Mutating an antibody Fv against a mannitol transporter domain

The target is the PTS EIIB type-2 domain of the PTS system mannitol-specific EIICB component from Mycoplasma pneumoniae. The site centres on a loop carrying a methionine between two glycines, bordered by hydrophobic, polar and charged side chains.

Target sequence: SQVTFVCDAGMGSSTMGAAIFRKELKNQNIEDITVINKAIVDLKDEKVIITISQLYDRVKAKRADATIYTINQFLDKQGYLTIIEKIKNEKN

Starting Fv: VH: QVQLQESGPGLVKPSQTLSLTCSFSGFSFSSSGVSLGWIRQPSGKGLEWLAHINSKDRKHYNPSLKSRLTISKDTSKNQVSLKITSVTAADTAVYFCARNDFWRPGLDSWGQGTLVTVSS VL: DIQMTQSTSSLSASVGDRVTITCRASQSVDISVNWYQQKPGKAVKLLIYWASKLGSGVPSRFSGSGSGTDYTLTISSLQQEDFATYFCQQALMTPVTFGQGTKLEIK

Folding the sequences together gives this model.
């Protein structure tokens, strides 16, 4: 499965959040989730998205049919742990 | 070695269209994650981001200027161009081309800049 | 729009001084802050990205710190070649915005 981290300006602000998320997946031995990064303008058919709360409305407008998880900031490790648990429960 | 070089008209009259070209070398623009953009600096003032474009032709514009800006690329010529319509004296500035790497963010390479003056 | 404010426009210092330049964002920018050095006749140089990571080829006397709304650039021992104008930038939200600049001058 795929999780897409989304930023606004296309300048890579979400890449640090993605790195934290990948580290937590590795710590939990989760190997079946692929993490990618995109700017909002590059979204097409992504089904699971992580972004910051400030970008939610714009991401929703572009990807109304996606599951969109929000965090208050890209450094929010606890937010990522919660999201990982939600994703795990939906696969089961 | 990454090199970026801006070229522009030097002098433009009010209400005309300002056209700028950035010629680049030393990297592949076709690589995912690379973008080129334009920043300007009026004399004695700060830097203002205008636009950038990536290898997939995805464009981002400063919303306050979006109606006047067009960014485009010509990969066969290793060039990125910016047009600004309906210029006024407020558009007088040094214009810089700069490169961003999405995966290691920051404008890690800049041209030397080209001065454009809008005057009658 | 997120405004980046460098409250000091000009700062005088001597070679060997420790210099700190500050930048405040109008809202949290989540360490998506970069610092640049500009000298007349030279290409602008990236110093710091992600608030604290050193750019390629940048001397270790440069460092960055901060989170949320408050960010700093520090030069631990000022060298002659460090007299320049320094800009912060947020890259979290469009429009990408820069601070007004802090000119570091010889005392």
């Amino acid at each position: 499965s795929q999780v897409t981290f989304v930023c606004d300006a296309g300048m890579g602000s979400s890449t640090m959040g993605a790195a934290i998320f990948r580290k937590e997946l590795k710590n939990q031995n989760i190997e079946d989730i692929t993490v990618i990064n995109k700017a909002i303008v590059d979204l097409k058919d992504e089904k699971v998205i992580i972004t910051i709360s400030q970008l939610y409305d714009r991401v929703k407008a572009k990807r109304a049919d996606a599951t969109i998880y929000t965090i208050n900031q890209f450094l929010d490790k606890q937010g990522y742990l919660t999201i990982i648990e939600k994703i795990k429960n939906e696969k089961n | 070695q990454v090199q970026l070089q801006e070229s522009g008209p030097g002098l433009v009259k009010p209400s005309q269209t300002l056209s700028l070209t950035c010629s680049f070398s030393g990297f592949s623009f076709s690589s995912s994650g690379v973008s080129l953009g334009w920043i300007r600096q009026p004399s004695g003032k700060g830097l203002e981001w205008l636009a950038h474009i990536n290898s997939k032709d995805r464009k981002h514009y400063n919303p306050s200027l979006k109606s006047r800006l067009t960014i485009s690329k010509d990969t066969s010529k290793n060039q990125v161009s910016l047009k600004i319509t309906s210029v006024t004296a407020a558009d007088t500035a040094v214009y810089f081309c700069a490169r961003n790497d999405f995966w290691r963010p920051g404008l890690d390479s800049w041209g030397q800049g080209t001065l454009v003056t809008v005057s009658s | 729009d997120i405004q980046m404010t460098q409250s000091t426009s000009s700062l005088s210092a001597s070679v060997g001084d420790r210099v700190t330049i500050t930048c405040r964002a109008s809202q949290s920018v989540d360490i998506s802050v970069n610092w640049y050095q500009q000298k007349p006749g030279k290409a602008v140089k990236l110093l710091i990205y992600w608030a604290s990571k050193l750019g390629s080829g940048v001397p270790s006397r440069f460092s960055g710190s901060g989170s949320g709304t408050d960010y700093t650039l520090t030069i631990s021992s000022l060298q002659q070649e460090d007299f320049a104008t320094y800009f912060c930038q947020q890259a979290l939200m469009t429009p990408v915005t820069f601070g007004q600049g802090t000119k570091l001058e010889i005392k």

Every structure and binding effect described here is predicted by computation, not measured. Binder residues carry H: (heavy chain) or L: (light chain), target residues have no prefix, and numbering is sequential along each chain. Each design is built on and compared with the baseline, the best design so far, and its mutations are kept only where stated.

1. What do L:p.Ile31Leu and L:p.Ser32Ile do in CDR-L1? Result: The design is predicted to bind worse. In the baseline, L:Ile31 rests against Met16 and Leu75, while L:Ser32 grazes Ser13. The mutant cannot be placed reliably, so its contacts offer no explanation.

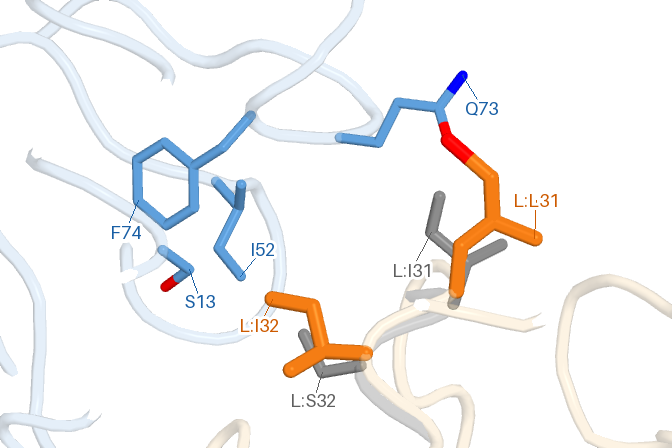
L:p.Ile31Leu and L:p.Ser32Ile near Ser13, Ile52, Gln73 and Phe74, with the old binder overlaid on the new pose, old side chains gray, new ones orange and target residues blue. These views use one predicted model apiece and draw its polar contacts as dashes; the text follows the consensus of the predictions, so the two can differ.

2. What about L:p.Ser32Ile alone? Result: Predicted affinity probably decreases. Isoleucine packs against Ser13, but L:Leu92 loses Phe74 and L:Val96 loses Met11. Those hydrophobic losses, and H:Lys56 nearing the like-charged Lys38, may outweigh new hydrogen bonds to Val41 and Asp42.

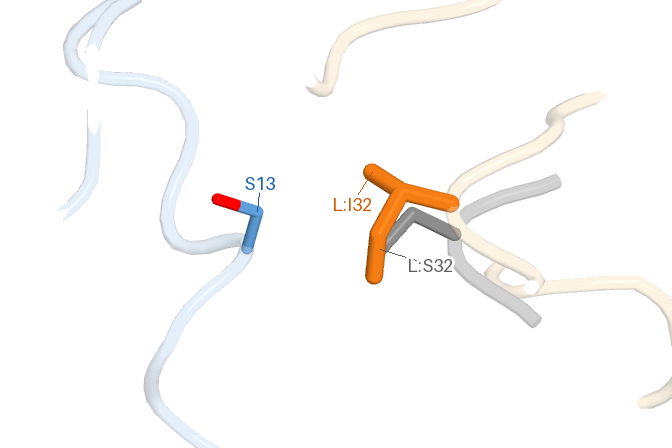
L:p.Ser32Ile beside Ser13.

3. How do H:p.Pro105Asn and L:p.Asp30Tyr fare? Result: The pair is predicted to be harmful, with some doubt. In CDR-H3, asparagine trades proline's Gly12 contact for hydrogen bonds to Ser13. In CDR-L1, tyrosine lies against Ile52, Gln54, Asn72 and Gln73, but forfeits aspartate's hydrogen bonds to the Phe74 and Leu75 backbone, a possible cost.

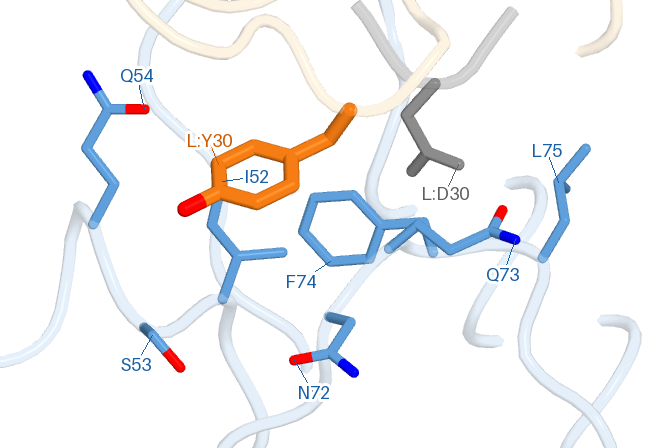
L:p.Asp30Tyr among Ile52, Gln54, Gln73 and Phe74.

4. Does H:p.His60Tyr in CDR-H2 matter? Result: It is predicted to be harmless, with no clear gain. The larger ring keeps Ala9 and exchanges Val41 for Gly10. The pose shifts, and new light-chain hydrogen bonds to Gln54 may offset the packing that H:Phe102 loses.

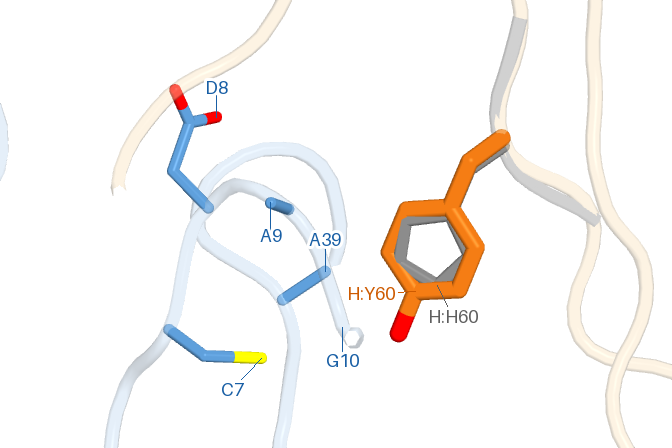
H:p.His60Tyr near Ala9 and Gly10, with the old binder overlaid on the new pose.

5. What follows from H:p.Pro105Gln, L:p.Asp30Lys and L:p.Ala91Trp? Result: The design is expected to be a much weaker binder. No dependable pose emerges. Glutamine replaces the proline against Gly12, lysine cannot accept backbone hydrogen bonds as aspartate does, and tryptophan may crowd Met11 where alanine fits. Any of these could contribute.

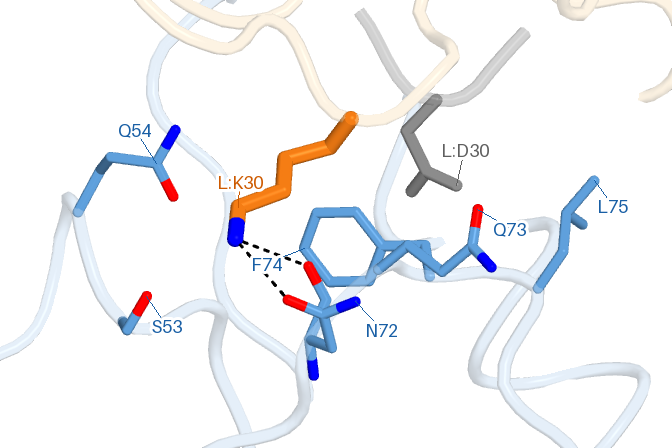
L:p.Asp30Lys near Gln73, Phe74 and Leu75.

6. What happens with L:p.Ile31Leu and L:p.Leu92Ile? Result: Predicted affinity decreases. The original residues cover a hydrophobic patch, L:Ile31 on Met16 and Leu75, and L:Leu92 of CDR-L3 on Ile52 and Phe74. Both mutations only move a branch point, suggesting that shape matters, though the new pose is uncertain.

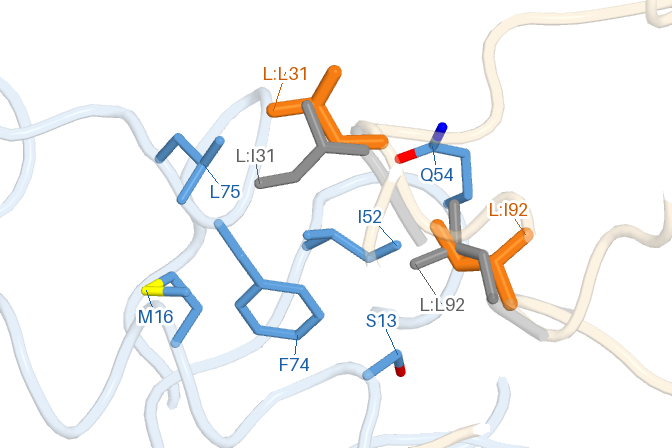
L:p.Leu92Ile and L:p.Ile31Leu with Met16, Ile52, Phe74 and Leu75.

7. How do H:p.Arg58Phe and L:p.Met93Lys affect binding? Result: They are expected to reduce affinity greatly. Phenylalanine cannot reproduce the CDR-H2 arginine's salt bridge to Asp42, and lysine puts a charge where methionine meets Gln54 and Leu55. Without a trustworthy pose, both explanations remain conjecture.

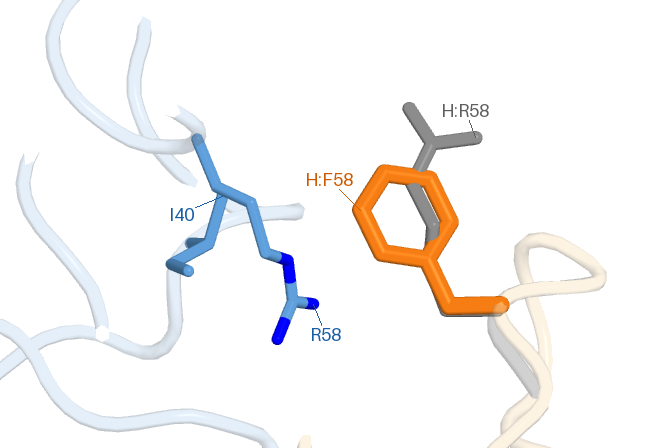
H:p.Arg58Phe near the target's Ile40 and Arg58, with the old binder overlaid on the new pose.

8. What comes of H:p.His52Arg, H:p.Phe102Thr and L:p.Leu92Asn? Result: The design is predicted to bind far worse. In the baseline, H:His52 hydrogen-bonds to the Ala9 backbone and touches Met11, H:Phe102 covers the central loop, and L:Leu92 meets Ile52 and Phe74. Charged or polar replacements may suit these surfaces poorly, but their placement is unresolved.

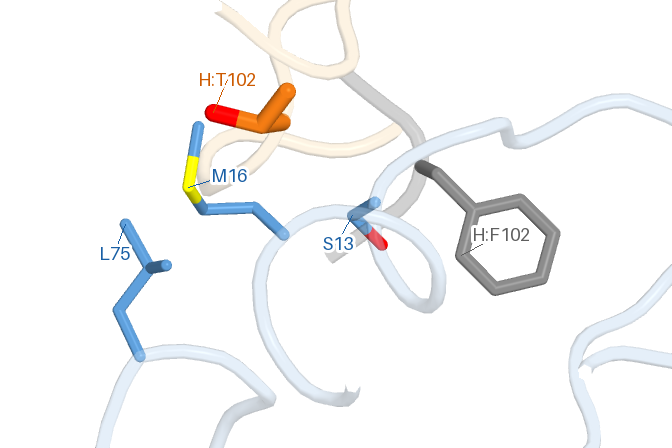
H:p.Phe102Thr with Ser13, Met16 and Leu75, the old binder overlaid on the new pose.

9. What does H:p.Phe102Thr do by itself? Result: Predicted affinity is about unchanged. Threonine gives up much of the ring's packing but keeps Met11 and Gly12, and its backbone hydrogen-bonds to Thr15, perhaps compensating. Design 8's loss therefore seems to involve the other mutations.

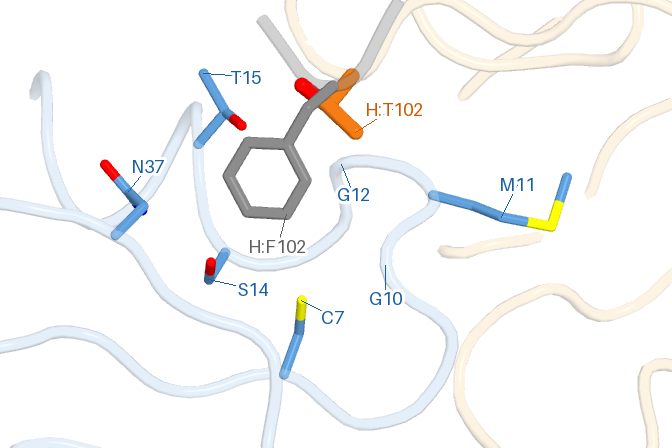
H:p.Phe102Thr beside Met11, Gly12 and Thr15.

10. How does L:p.Thr94His in CDR-L3 fare? Result: It is expected to enhance affinity, and it joins the baseline. The hydrogen bond from this residue's backbone to Asp8 persists, while threonine's side-chain hydrogen bond gives way to packing on Asp8. The broader imidazole ring may fit this surface better.

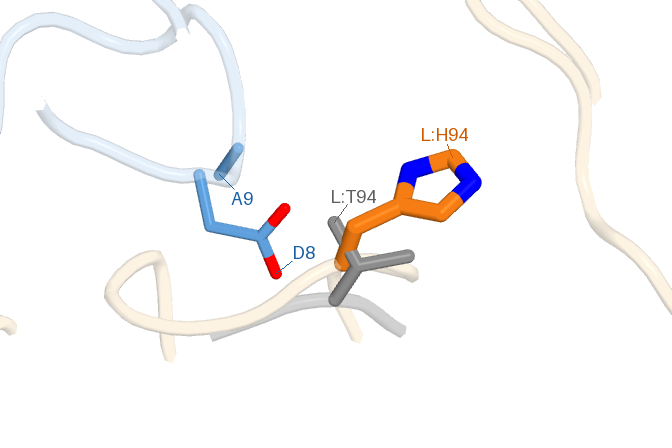
L:p.Thr94His beside Asp8 and Ala9.

11. What do H:p.Phe102Met, L:p.Ile31Phe and L:p.Trp50Ser do together? Result: Predicted affinity decreases sharply, and no pose is convincing. Serine is probably too small to replace the CDR-L2 tryptophan against Thr15 and Met16. A flexible methionine on the central loop or a bulky ring beside Leu75 could also be responsible.

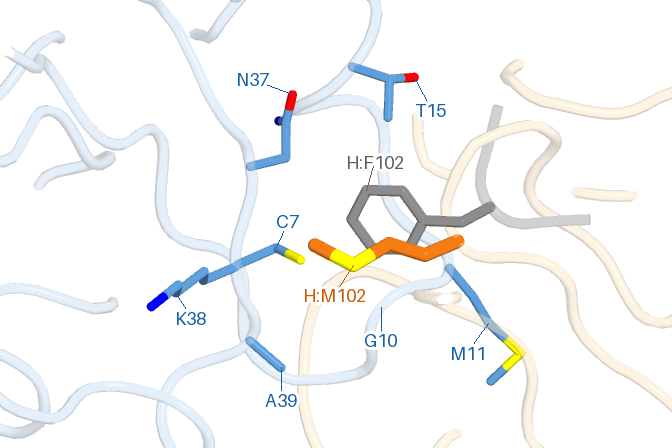
H:p.Phe102Met among Cys7, Met11, Thr15 and Asn37.

12. What about H:p.Arg58Lys, H:p.Pro105Leu and L:p.Met93His? Result: The combination is predicted to be very harmful. The original residues contact Asp42, Gly12 and Leu55, respectively. Lysine keeps the charge but alters its geometry, leucine may loosen CDR-H3, and histidine adds polarity. The modelled complex is too uncertain to separate these effects.

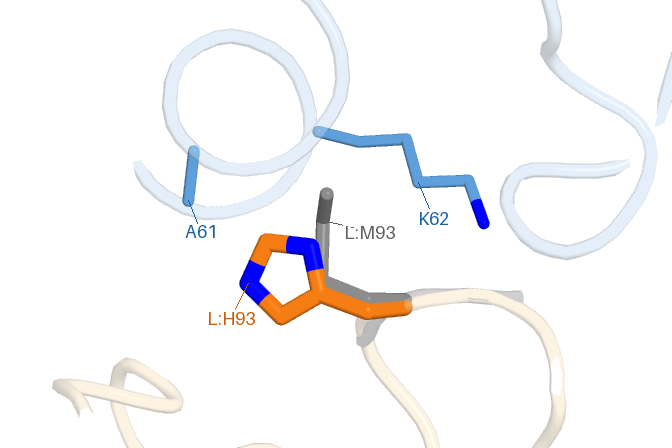
L:p.Met93His near Ala61 and Lys62, with the old binder overlaid on the new pose.

13. How do L:p.Ala91Gly and L:p.Met93Leu in CDR-L3 affect binding? Result: The design is expected to be a stronger binder and becomes the baseline. Glycine only skims Met11, where alanine packs, while leucine keeps Leu55 and adds Asp8. Extra room or a snugger hydrophobic fit may help, but neither mutation is tested alone.

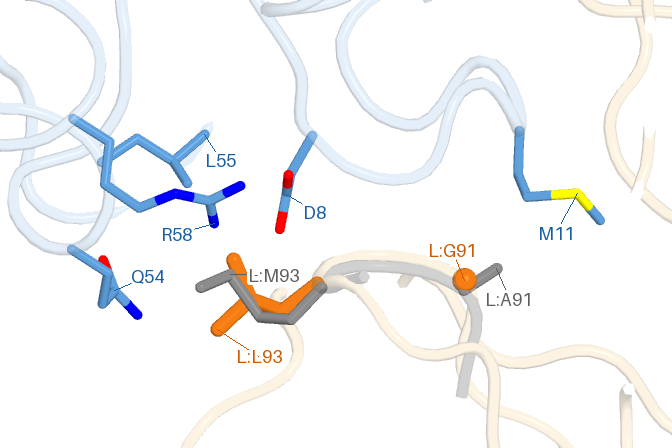
L:p.Met93Leu and L:p.Ala91Gly with Asp8, Met11 and Leu55.

14. What follows from H:p.Trp103Asp, H:p.Arg104Lys and H:p.Asp108Ser in CDR-H3? Result: The design is predicted to bind worse. Tryptophan packs against Thr15 and Asn37, which the short aspartate hardly reaches. H:Lys104 merely brushes Met11 and Gly12, and neither H:Asp108 nor H:Ser108 makes lasting contact, so losing the indole is a plausible cause.

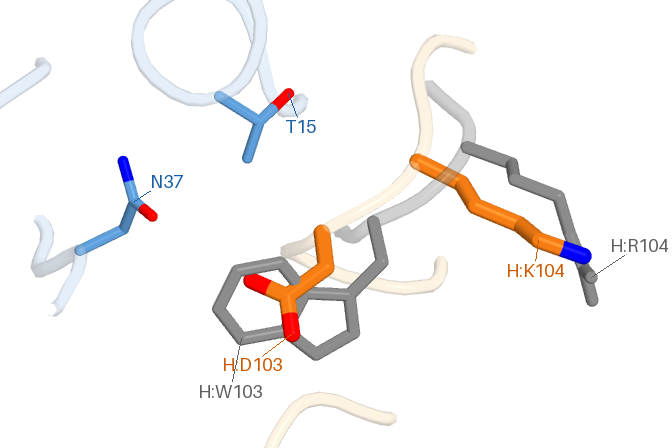
H:p.Trp103Asp and H:p.Arg104Lys near Thr15 and Asn37.

15. What comes of H:p.Ser35Gly, H:p.Asn54Arg and L:p.Ser32Ile? Result: Predicted affinity increases, and all three enter the baseline. In CDR-H2, the long, positive arginine forms a salt bridge with Asp42, which asparagine scarcely reaches. Isoleucine packs against Ser13, while the CDR-H1 position stays off the target. H:Phe102 gains backbone-to-backbone hydrogen bonds with Met11 and Gly12, although H:His52 loses its bond to Ala9. The salt bridge is an attractive but unproven explanation, since L:p.Ser32Ile alone looks unfavorable on the earlier baseline of design 2.

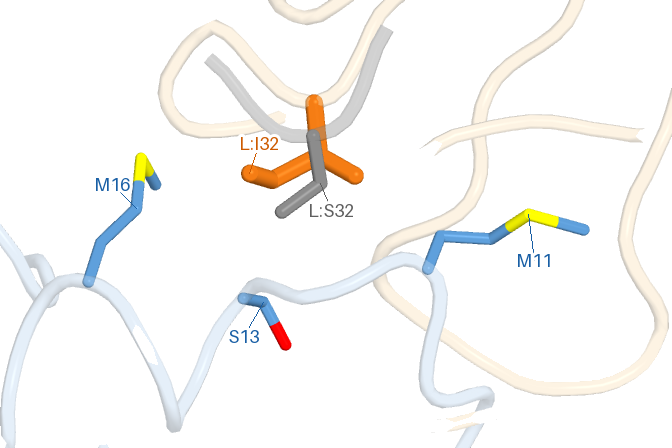
L:p.Ser32Ile with Met11, Ser13 and Met16.

16. How do H:p.Trp103Asp and L:p.Ile31Leu fare? Result: They are expected to reduce affinity severely. Aspartate loses tryptophan's packing on Asn37 and Lys38 and its backbone hydrogen bond to Thr15. Leucine leaves Met16 and Leu75 for Gln73. The pose shifts, and H:Arg54 and H:Arg58 lose their salt bridges to Asp42.

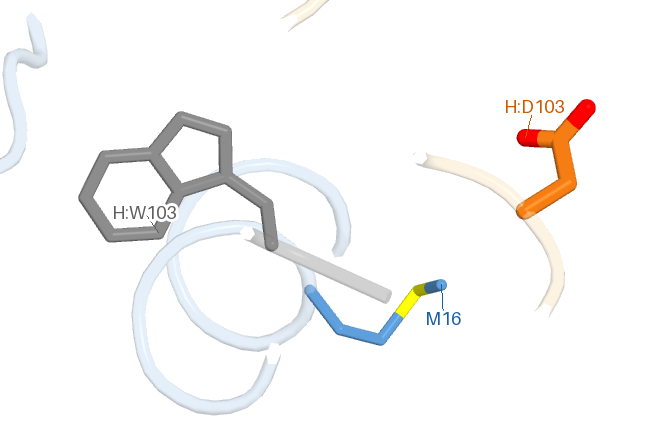
H:p.Trp103Asp near Met16, with the old binder overlaid on the new pose.

17. What does H:p.Trp103Asp do alone? Result: The design is expected to be a far weaker binder. Only a faint touch on Thr15 remains, and H:Arg54 again loses its salt bridge. This mutation suffices for a large predicted loss, suggesting that the indole both covers the target strand at Asn37 and steadies neighbouring contacts.

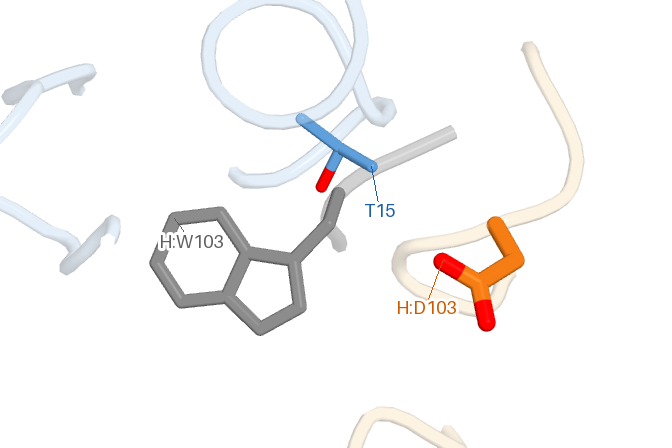
H:p.Trp103Asp near Thr15, with the old binder overlaid on the new pose.

18. What happens with H:p.Arg58Tyr and L:p.Ile31Val? Result: Predicted affinity decreases. Neutral tyrosine still touches Asp42 but forms no salt bridge, and the shorter valine keeps Leu75 but loses Met16. H:Phe102 also loses its backbone bonds to Met11 and Gly12. Either mutation may be responsible.

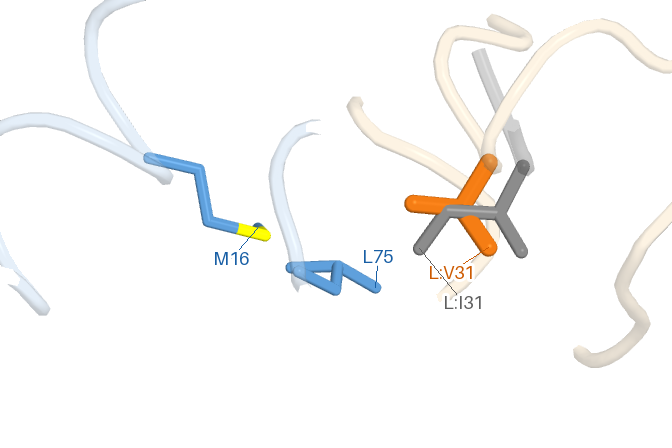
L:p.Ile31Val beside Met16 and Leu75.

19. How do H:p.Arg58Tyr, H:p.Gly106Met and L:p.Asp30Ser affect binding? Result: The design is predicted to bind much worse. Tyrosine removes a charge facing Asp42, methionine may crowd Met11 where glycine only just meets it, and serine may fall short of the Phe74 backbone. No reliable pose is available to check these ideas.

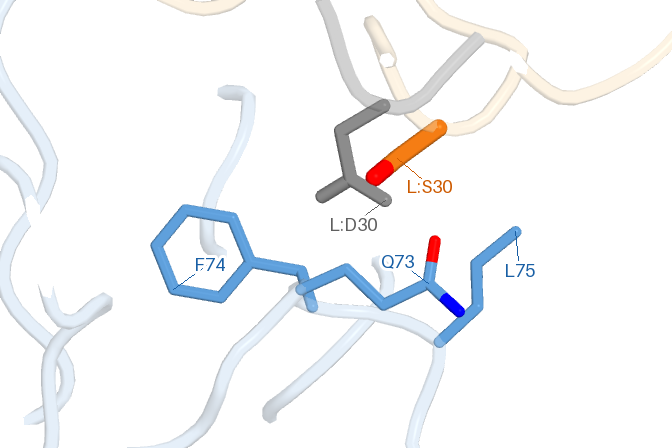
L:p.Asp30Ser near Gln73, Phe74 and Leu75.

The best overall is design 15, which carries H:p.Ser35Gly, H:p.Asn54Arg, L:p.Ser32Ile, L:p.Ala91Gly, L:p.Met93Leu and L:p.Thr94His. It is predicted to bind far better than the starting Fv, with moderate confidence in the modelled interface.

Final Fv: VH: QVQLQESGPGLVKPSQTLSLTCSFSGFSFSSSGVGLGWIRQPSGKGLEWLAHIRSKDRKHYNPSLKSRLTISKDTSKNQVSLKITSVTAADTAVYFCARNDFWRPGLDSWGQGTLVTVSS VL: DIQMTQSTSSLSASVGDRVTITCRASQSVDIIVNWYQQKPGKAVKLLIYWASKLGSGVPSRFSGSGSGTDYTLTISSLQQEDFATYFCQQGLLHPVTFGQGTKLEIK

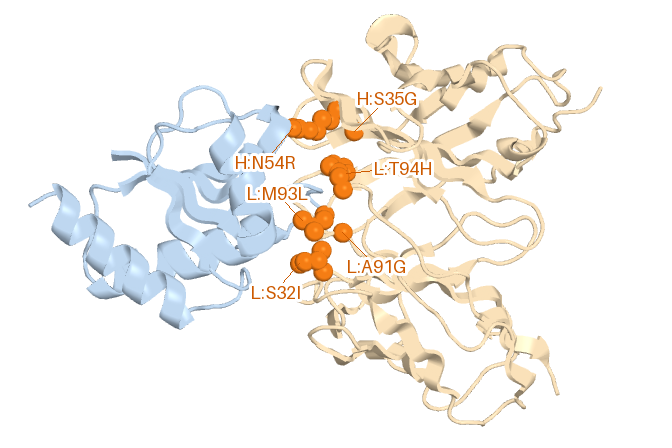
The whole final complex, with the target pale blue, the binder pale orange and side chains that differ from the start as orange spheres.

On the heavy chain, the predictions favor a large aromatic residue, H:Trp103, against Asn37 and Lys38, and positive H:Arg54 and H:Arg58 facing Asp42, although neither arginine is tested alone. H:Phe102 holds the central loop partly through its backbone, and threonine is tolerated there in the starting Fv.

On the light chain, they favor the ring of L:His94 at Asp8, the only gain traced to a single mutation. Combined mutations suggest keeping L:Asp30 as a hydrogen-bond acceptor at the Phe74 backbone, along with fitted hydrophobic side chains: L:Ile31 on Met16 and Leu75, L:Trp50 on Met16, L:Leu92 on Ile52 and Phe74, and L:Leu93 on Leu55.

The predictions most clearly disfavor aspartate in place of H:Trp103. More tentatively, they argue against replacing H:Arg58 or H:Pro105, reshaping L:Ile31, making the hydrophobic contacts polar, or adding bulk beside Met11 at L:Gly91 and H:Gly106.